The target is a bacterial DUF4145 domain-containing protein: MQGVMLGQLNTLKHDIENDLIFNLEKQTIGSVVADFLSLAKVSIEEKNKDVAAVLASAAIEDALKRYALLNGLEISEKKMDEVVNAIKSVGLLKGPQASLLSAYVKTRNKAFHAEWDNLETPEVKSLISFTEEFILKNLS

The starting binder is a nanobody: QVQLQESGGGLVQPGGSLRLSCAASGTTFPPPLLGWYRQAPGKERELVASIDIKGNTYYAESVEGRFTISRDNVKNTLYLQMNSLKPEDTAMYYCRDFNDNSWGQGTQVTVSS

In silico complex, binder last:
Amino acid sequence: MQGVMLGQLNTLKHDIENDLIFNLEKQTIGSVVADFLSLAKVSIEEKNKDVAAVLASAAIEDALKRYALLNGLEISEKKMDEVVNAIKSVGLLKGPQASLLSAYVKTRNKAFHAEWDNLETPEVKSLISFTEEFILKNLS
Amino acid sequence: QVQLQESGGGLVQPGGSLRLSCAASGTTFPPPLLGWYRQAPGKERELVASIDIKGNTYYAESVEGRFTISRDNVKNTLYLQMNSLKPEDTAMYYCRDFNDNSWGQGTQVTVSS
């Protein structure tokens, strides 16, 4: 049962990520995330929580992969948990920031597993805010 | 798993006040987003208020201006100050850690003359 819904979500997520990653590569370094998060914020204002969650999830994943690449980590084809572990293993994040990242990855995983009824608008807004700060601090 | 324990519920007259507390244990770092839910008899559980680790808050329209959510990140404790209580605030109140999807057992608030 969940396998069919997860497969549909994975396909949508993949399509969104590919489009967003392509557009981000056309933009200047350090401000690439604005389109992801701007769309997520608009979706929140339009009361499309689930769309906002997908966009915010794609944004944090892209931000983490870009951060890893900028710091010389090899993360091609790696899953989100592998990227996070790679970042932590080389000491790139301090303890509090690493703990916050781990918690927000759990929120991202709810969108990935189609747990829409377990995602509230404040959770999605919190993920967007964290991702913005992460990008400003680490990718600008 | 994070364990959550609510306290501070009770019986109060309309217009009165209560302060709810929720102690979080089983974690070495303050949860990024905490909130209060309530469930009245025969109704669905609803989000009342939330607060993130930076202090950003959300309130349901029915409680805005009357309830104040706060947290102590050193003690890992979440609070809900409930003022100007009305009979429609009568419910079981639950603490939630959103990121870990953990719930407390609840504390009963009853507003009755």
């Amino acid at each position: 049962m969940q396998g069919v819904m997860l497969g549909q979500l994975n396909t949508l997520k993949h399509d969104i990520e590919n489009d967003l990653i392509f557009n981000l590569e056309k933009q200047t370094i350090g401000s690439v995330v604005a389109d992801f998060l701007s769309l997520a914020k608009v979706s929140i204002e339009e009361k499309n929580k689930d769309v906002a969650a997908v966009l915010a999830s794609a944004a944090i994943e892209d931000a983490l992969k870009r951060y890893a690449l900028l710091n010389g980590l090899e993360i091609s084809e790696k899953k989100m948990d592998e990227v996070v572990n790679a970042i932590k293993s080389v000491g790139l994040l301090k303890g509090p920031q690493a703990s916050l990242l781990s918690a927000y990855v759990k929120t991202r995983n709810k969108a990935f597993h189609a747990e829409w009824d377990n995602l509230e608008t404040p959770e999605v807004k919190s993920l967007i805010s964290f991702t913005e700060e992460f990008i400003l601090k680490n990718l600008s | 798993q994070v364990q959550l324990q609510e306290s501070g519920g009770g019986l109060v007259q309309p217009g009165g006040s209560l302060r709810l507390s929720c102690a979080a244990s089983g974690t070495t770092f303050p949860p990024p987003l905490l909130g209060w839910y309530r469930q009245a008899p025969g109704k669905e559980r609803e989000l009342v208020a939330s607060i993130d680790i930076k202090g950003n808050t959300y309130y349901a329209e029915s409680v805005e201006g009357r309830f104040t959510i706060s947290r102590d990140n050193v003690k890992n404790t979440l609070y809900l100050q409930m003022n100007s209580l009305k009979p429609e605030d009568t419910a079981m109140y639950y603490c939630r850690d959103f990121n870990d999807n953990s719930w407390g057992q609840g504390t009963q608030v009853t507003v009755s003359s």

The site is a mostly helical surface spanning target residues P96 to E133, with a mix of nonpolar, polar and charged side chains. Numbering is sequential along each chain rather than by an antibody scheme.

All structures and mutation effects here come from computational prediction, with nothing measured. Each step mutates the parent sequence, meaning the best design so far, and is judged against it. The starting nanobody has no reliable modelled position on the target.

## Step 1: P32L

What happens when P32L replaces a CDR1 proline with leucine?

Result: P32L is predicted to be deleterious and is dropped. Neither version docks convincingly, so contacts cannot explain the difference.

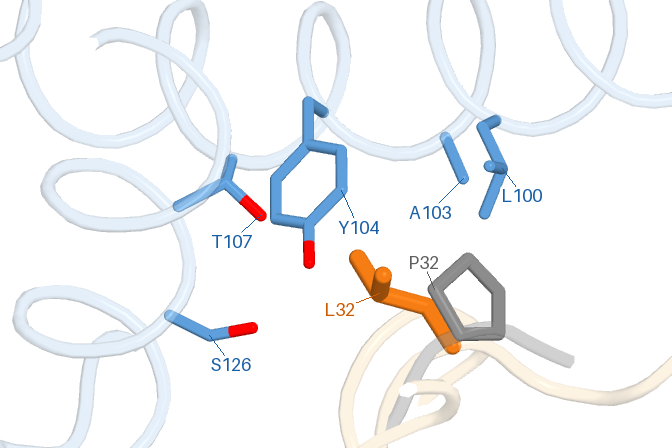
P32L, with the old side chain in gray, the new one in orange, and target L100, A103 and Y104 in blue. Throughout, dashed lines are the polar contacts of just the one model drawn; the description keeps to bonds found in a majority of the models.

## Step 2: D100E

Does lengthening a CDR3 acid with D100E matter?

Result: D100E is predicted to be neutral. The glutamate forms a salt bridge with target K106, but this brings no overall gain, and the parent sequence keeps D100.

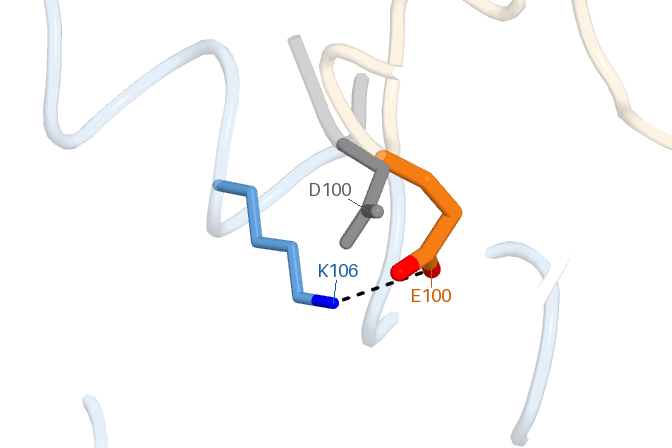
D100E with target K106.

## Step 3: N99W

How does N99W, a large aromatic residue in CDR3, fare?

Result: N99W is predicted to be damaging and is discarded. The nanobody's placement remains uncertain, leaving no contacts to interpret.

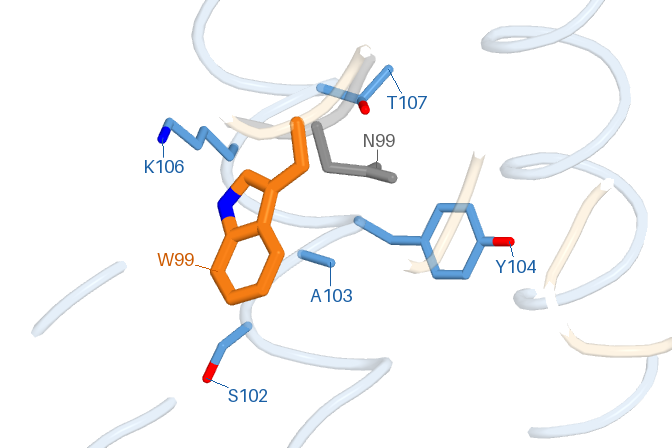
N99W with target A103, Y104 and K106.

## Step 4: F98H

What does F98H, a more polar ring in CDR3, do?

Result: The prediction for F98H is deleterious, so F98 stays. Again, there is no dependable pose to show why.

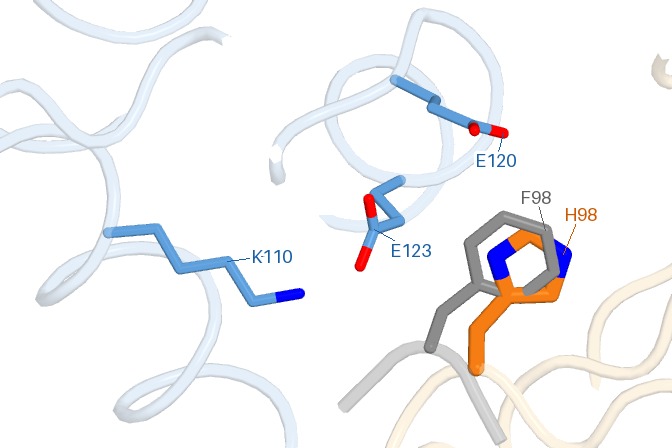
F98H with target K110, E120 and E123.

## Step 5: N99I

What if N99I exchanges the CDR3 amide for a branched hydrocarbon?

Result: N99I is predicted to be highly advantageous and enters the parent sequence. The nanobody now has a well-defined pose. I99 lies against target A103, Y104, K106 and E123, and its backbone hydrogen-bonds to target K110. Isoleucine probably fits the nonpolar parts of these residues better than polar asparagine or bulky tryptophan.

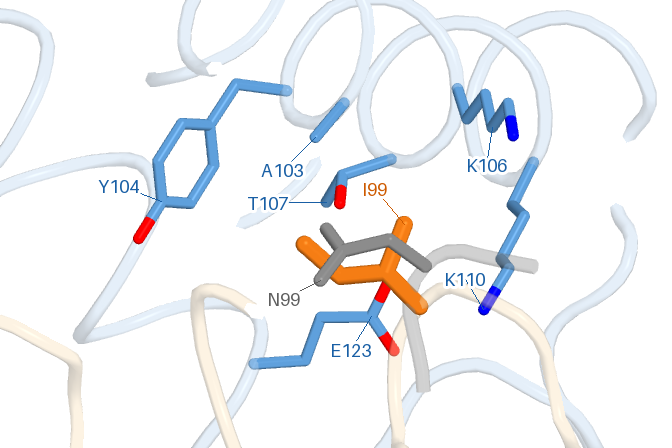
N99I with target A103, Y104, K106, K110 and E123.

## Step 6: F29L

What follows when F29L trades a CDR1 ring for leucine?

Result: F29L is predicted to be strongly damaging and is rejected. F29 covers target P96, S99 and L100, whereas the mutant has no reliable placement. This patch may need the ring's broad face.

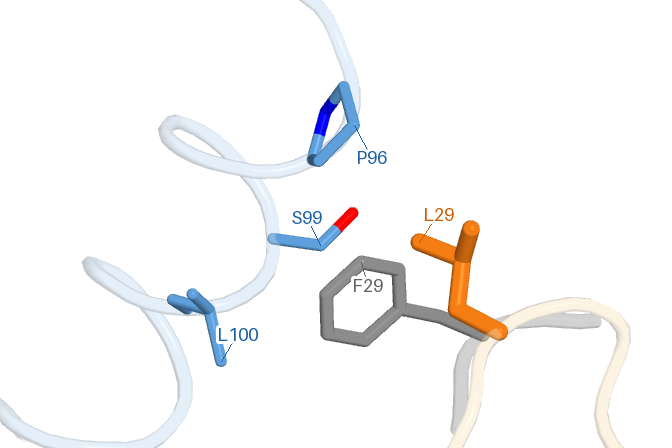
F29L with target P96, S99 and L100.

## Step 7: D52S

How does removing a CDR2 charge with D52S affect the design?

Result: D52S is predicted to be severely deleterious, and D52 remains. The aspartate only grazes target S126, yet serine leaves the pose uncertain. So slight a contact does not explain the loss.

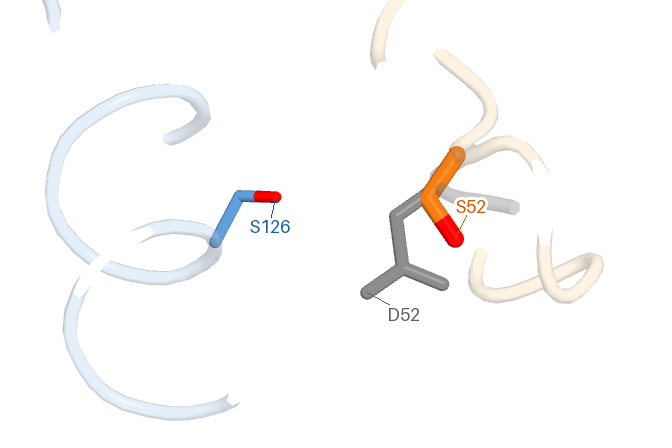
D52S with target S126.

## Step 8: S50N

What comes of S50N, a larger polar residue in CDR2?

Result: S50N is set aside, as it is predicted to be very damaging. S50 just brushes target P122, and with asparagine the docking becomes unreliable. Crowding is possible, though the contacts do not establish it.

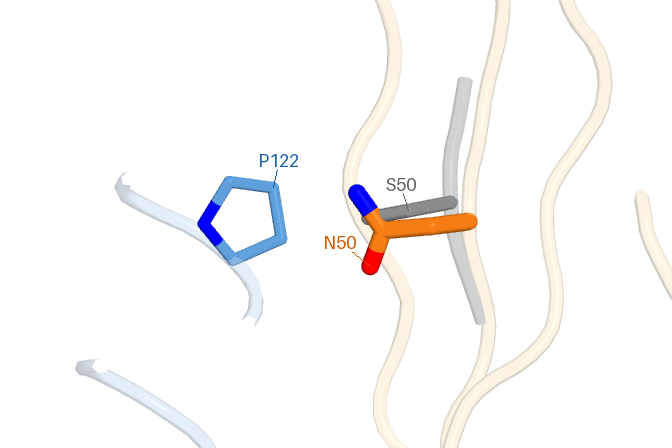
S50N with target P122.

## Step 9: P32L with I99

How does P32L behave now that the parent sequence carries I99?

Result: Here P32L is predicted to be strongly deleterious and is dropped again. P32 nestles against target L100, A103 and Y104, while the leucine version cannot be placed with confidence. Proline's compact ring may suit this spot.

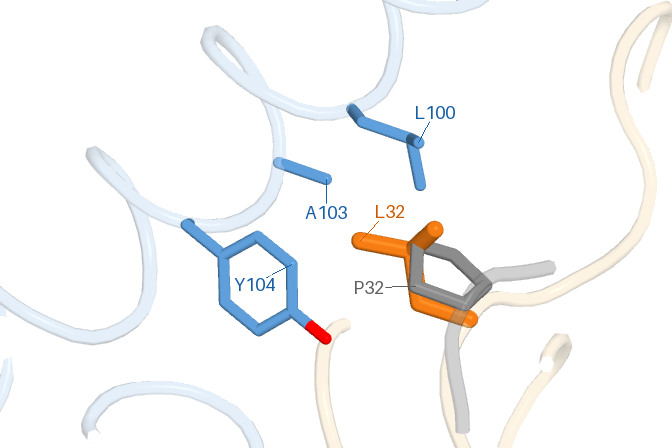
P32L with target L100, A103 and Y104.

## Step 10: F98R

What happens when F98R brings a positive charge into CDR3?

Result: F98R is predicted to be highly damaging and is not kept. F98 rests on target P122 and E123, with a backbone hydrogen bond to target K110. Arginine yields no trustworthy pose despite the nearby acids. Together with F98H, this suggests a preference for nonpolar side chains.

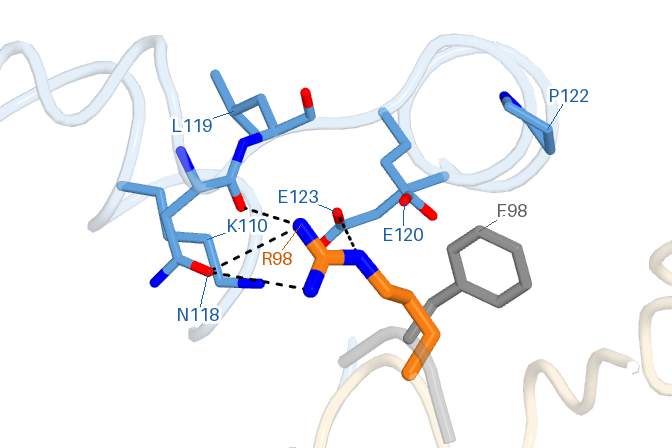
F98R with target K110, E120, P122 and E123.

## Step 11: P32G

What is the effect of P32G, which removes this CDR1 side chain?

Result: The prediction for P32G is severely damaging, so proline stays. Without the ring against target L100, A103 and Y104, the pose is uncertain. Glycine offers less surface and probably loosens the loop.

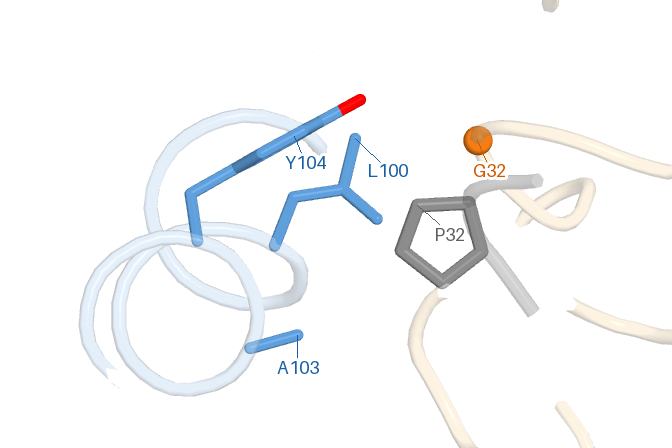
P32G with target L100, A103 and Y104.

## Step 12: I53R

How does I53R, a long charged side chain in CDR2, fare?

Result: I53R is predicted to be strongly deleterious and is discarded. I53 makes a hydrophobic contact with target L100, and the mutant lacks a credible pose. A charge is likely a poor partner for that leucine.

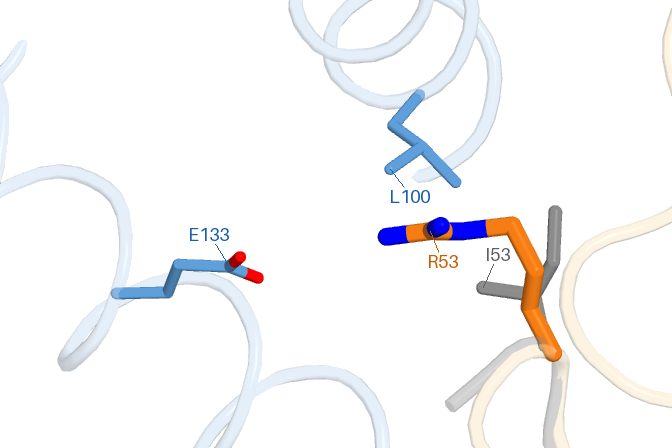
I53R with target L100 and E133.

## Step 13: P32W

What if P32W adds a broad aromatic surface to CDR1?

Result: P32W is predicted to be very damaging and is rejected. Proline's fit against target L100, A103 and Y104 gives way to uncertain docking. Since smaller and larger replacements both lose, proline's shape or backbone restraint probably matters.

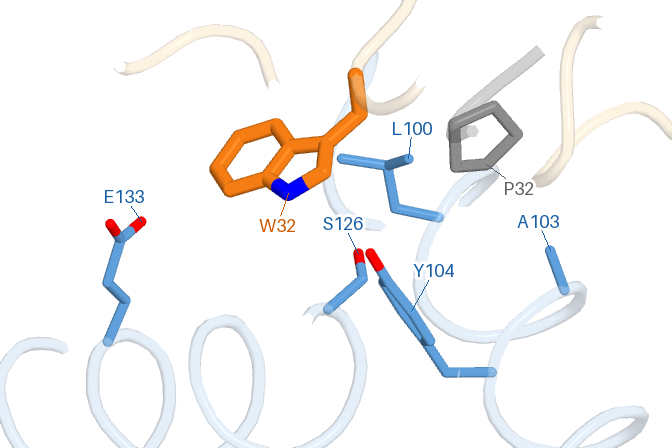
P32W with target L100, A103 and Y104.

## Step 14: I99Y

What does I99Y, a hydroxyl-bearing ring in CDR3, do?

Result: I99Y is predicted to be severely deleterious, so I99 stays. Isoleucine contacts target A103, Y104, K106, K110 and E123, while tyrosine gives no dependable placement. As with tryptophan, the ring may be too bulky.

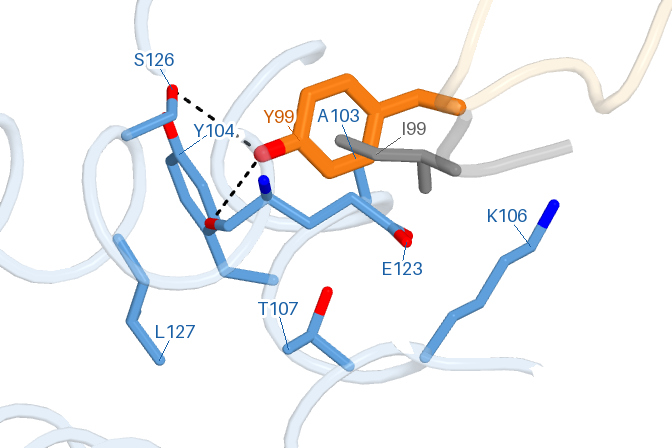
I99Y with target A103, Y104, K106 and E123.

## Step 15: F98L

How does F98L, a smaller nonpolar residue in CDR3, compare?

Result: F98L is predicted to be beneficial and joins N99I in the parent sequence. The backbone hydrogen bond to target K110 persists, while packing shifts from target P122 and E123 to E120. Nanobody framework residue L47 also gains contact with E120. Leucine may fit more comfortably while keeping the nonpolar character that histidine and arginine lack.

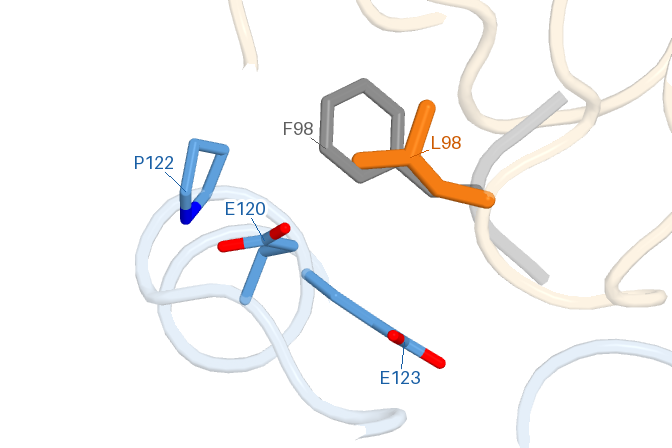
F98L with target E120, P122 and E123.

## Step 16: K54F

What follows when K54F swaps a CDR2 charge for an aromatic ring?

Result: K54F is predicted to be advantageous and is carried forward. Lysine's hydrogen bond to target S129 and salt bridge with target E133 are replaced by ring packing against target Y104, S129, F130 and E133.

Nanobody D52 now packs against and hydrogen-bonds to target S126, and nanobody N56 hydrogen-bonds to target S129. Meanwhile, framework Y37 and L47 lose their packing on target E120. Covering the target's aromatic patch, helped by the new hydrogen bonds, plausibly outweighs the losses.

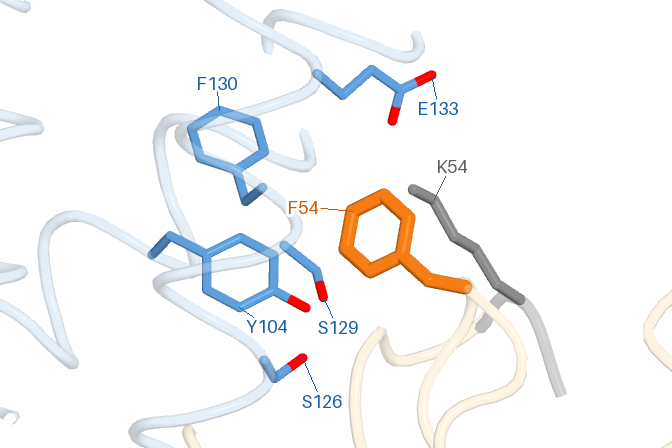
K54F with target Y104, S129, F130 and E133.

## Step 17: D52T

What happens when D52T puts a branched, uncharged residue in CDR2?

Result: D52T is predicted to be highly damaging and is dropped. The hydrogen bond and packing with target S126 disappear, and the nanobody adopts a different pose, with T52 against target V54 and F112. Serine also fares badly here, suggesting that a hydroxyl cannot replace the carboxylate.

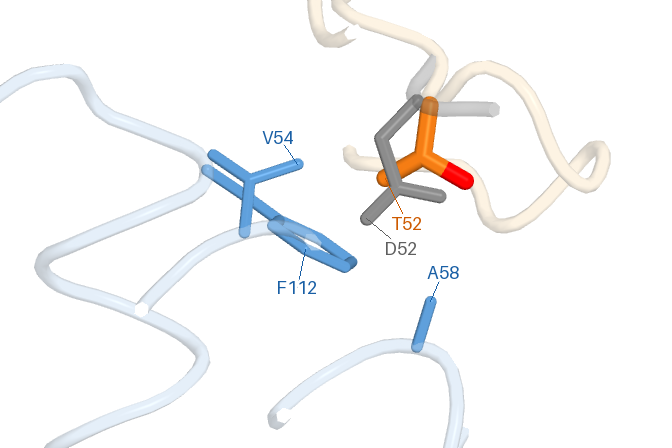
D52T, with the old binder overlaid on the new pose, alongside target V54, A58 and F112.

## What this target wants

The best design combines K54F, F98L and N99I, and is predicted to be far better than the start: QVQLQESGGGLVQPGGSLRLSCAASGTTFPPPLLGWYRQAPGKERELVASIDIFGNTYYAESVEGRFTISRDNVKNTLYLQMNSLKPEDTAMYYCRDLIDNSWGQGTQVTVSS

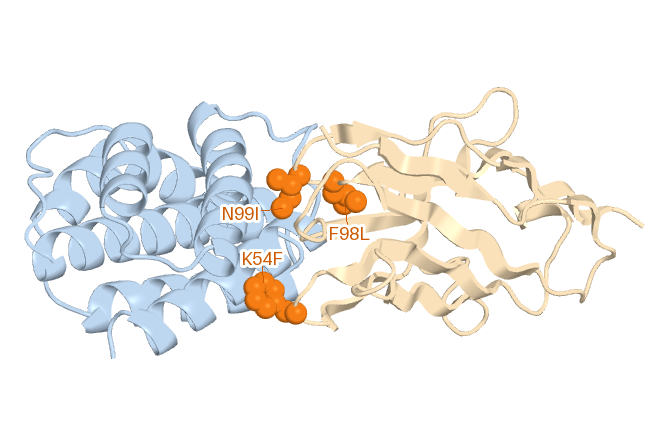
The final complex, with the target pale blue, the binder pale orange and the mutated side chains as orange spheres.

The predictions favor a nonpolar core with closely matched shapes. In CDR1, that means aromatic F29 over target P96, S99 and L100, and rigid P32 against target L100, A103 and Y104. In CDR2, it means hydrophobic I53 on target L100 and aromatic F54 beside target Y104 and F130. In CDR3, it means medium-sized aliphatic residues, L98 and I99, whose backbones hydrogen-bond to target K110.

Around this core, the predictions favor keeping nanobody S50 and the D52 carboxylate that meets target S126. Either acid at nanobody position 100 can pair with target K106. Nanobody Y37 and N56 add modelled hydrogen bonds, and L33, L47 and Y58 add packing, though no step tests them.

On the nanobody, the predictions argue against replacing P32 or D52, trimming F29 to leucine, enlarging S50 to asparagine, and placing arginine at 53, histidine or arginine at 98, or a large aromatic ring at 99.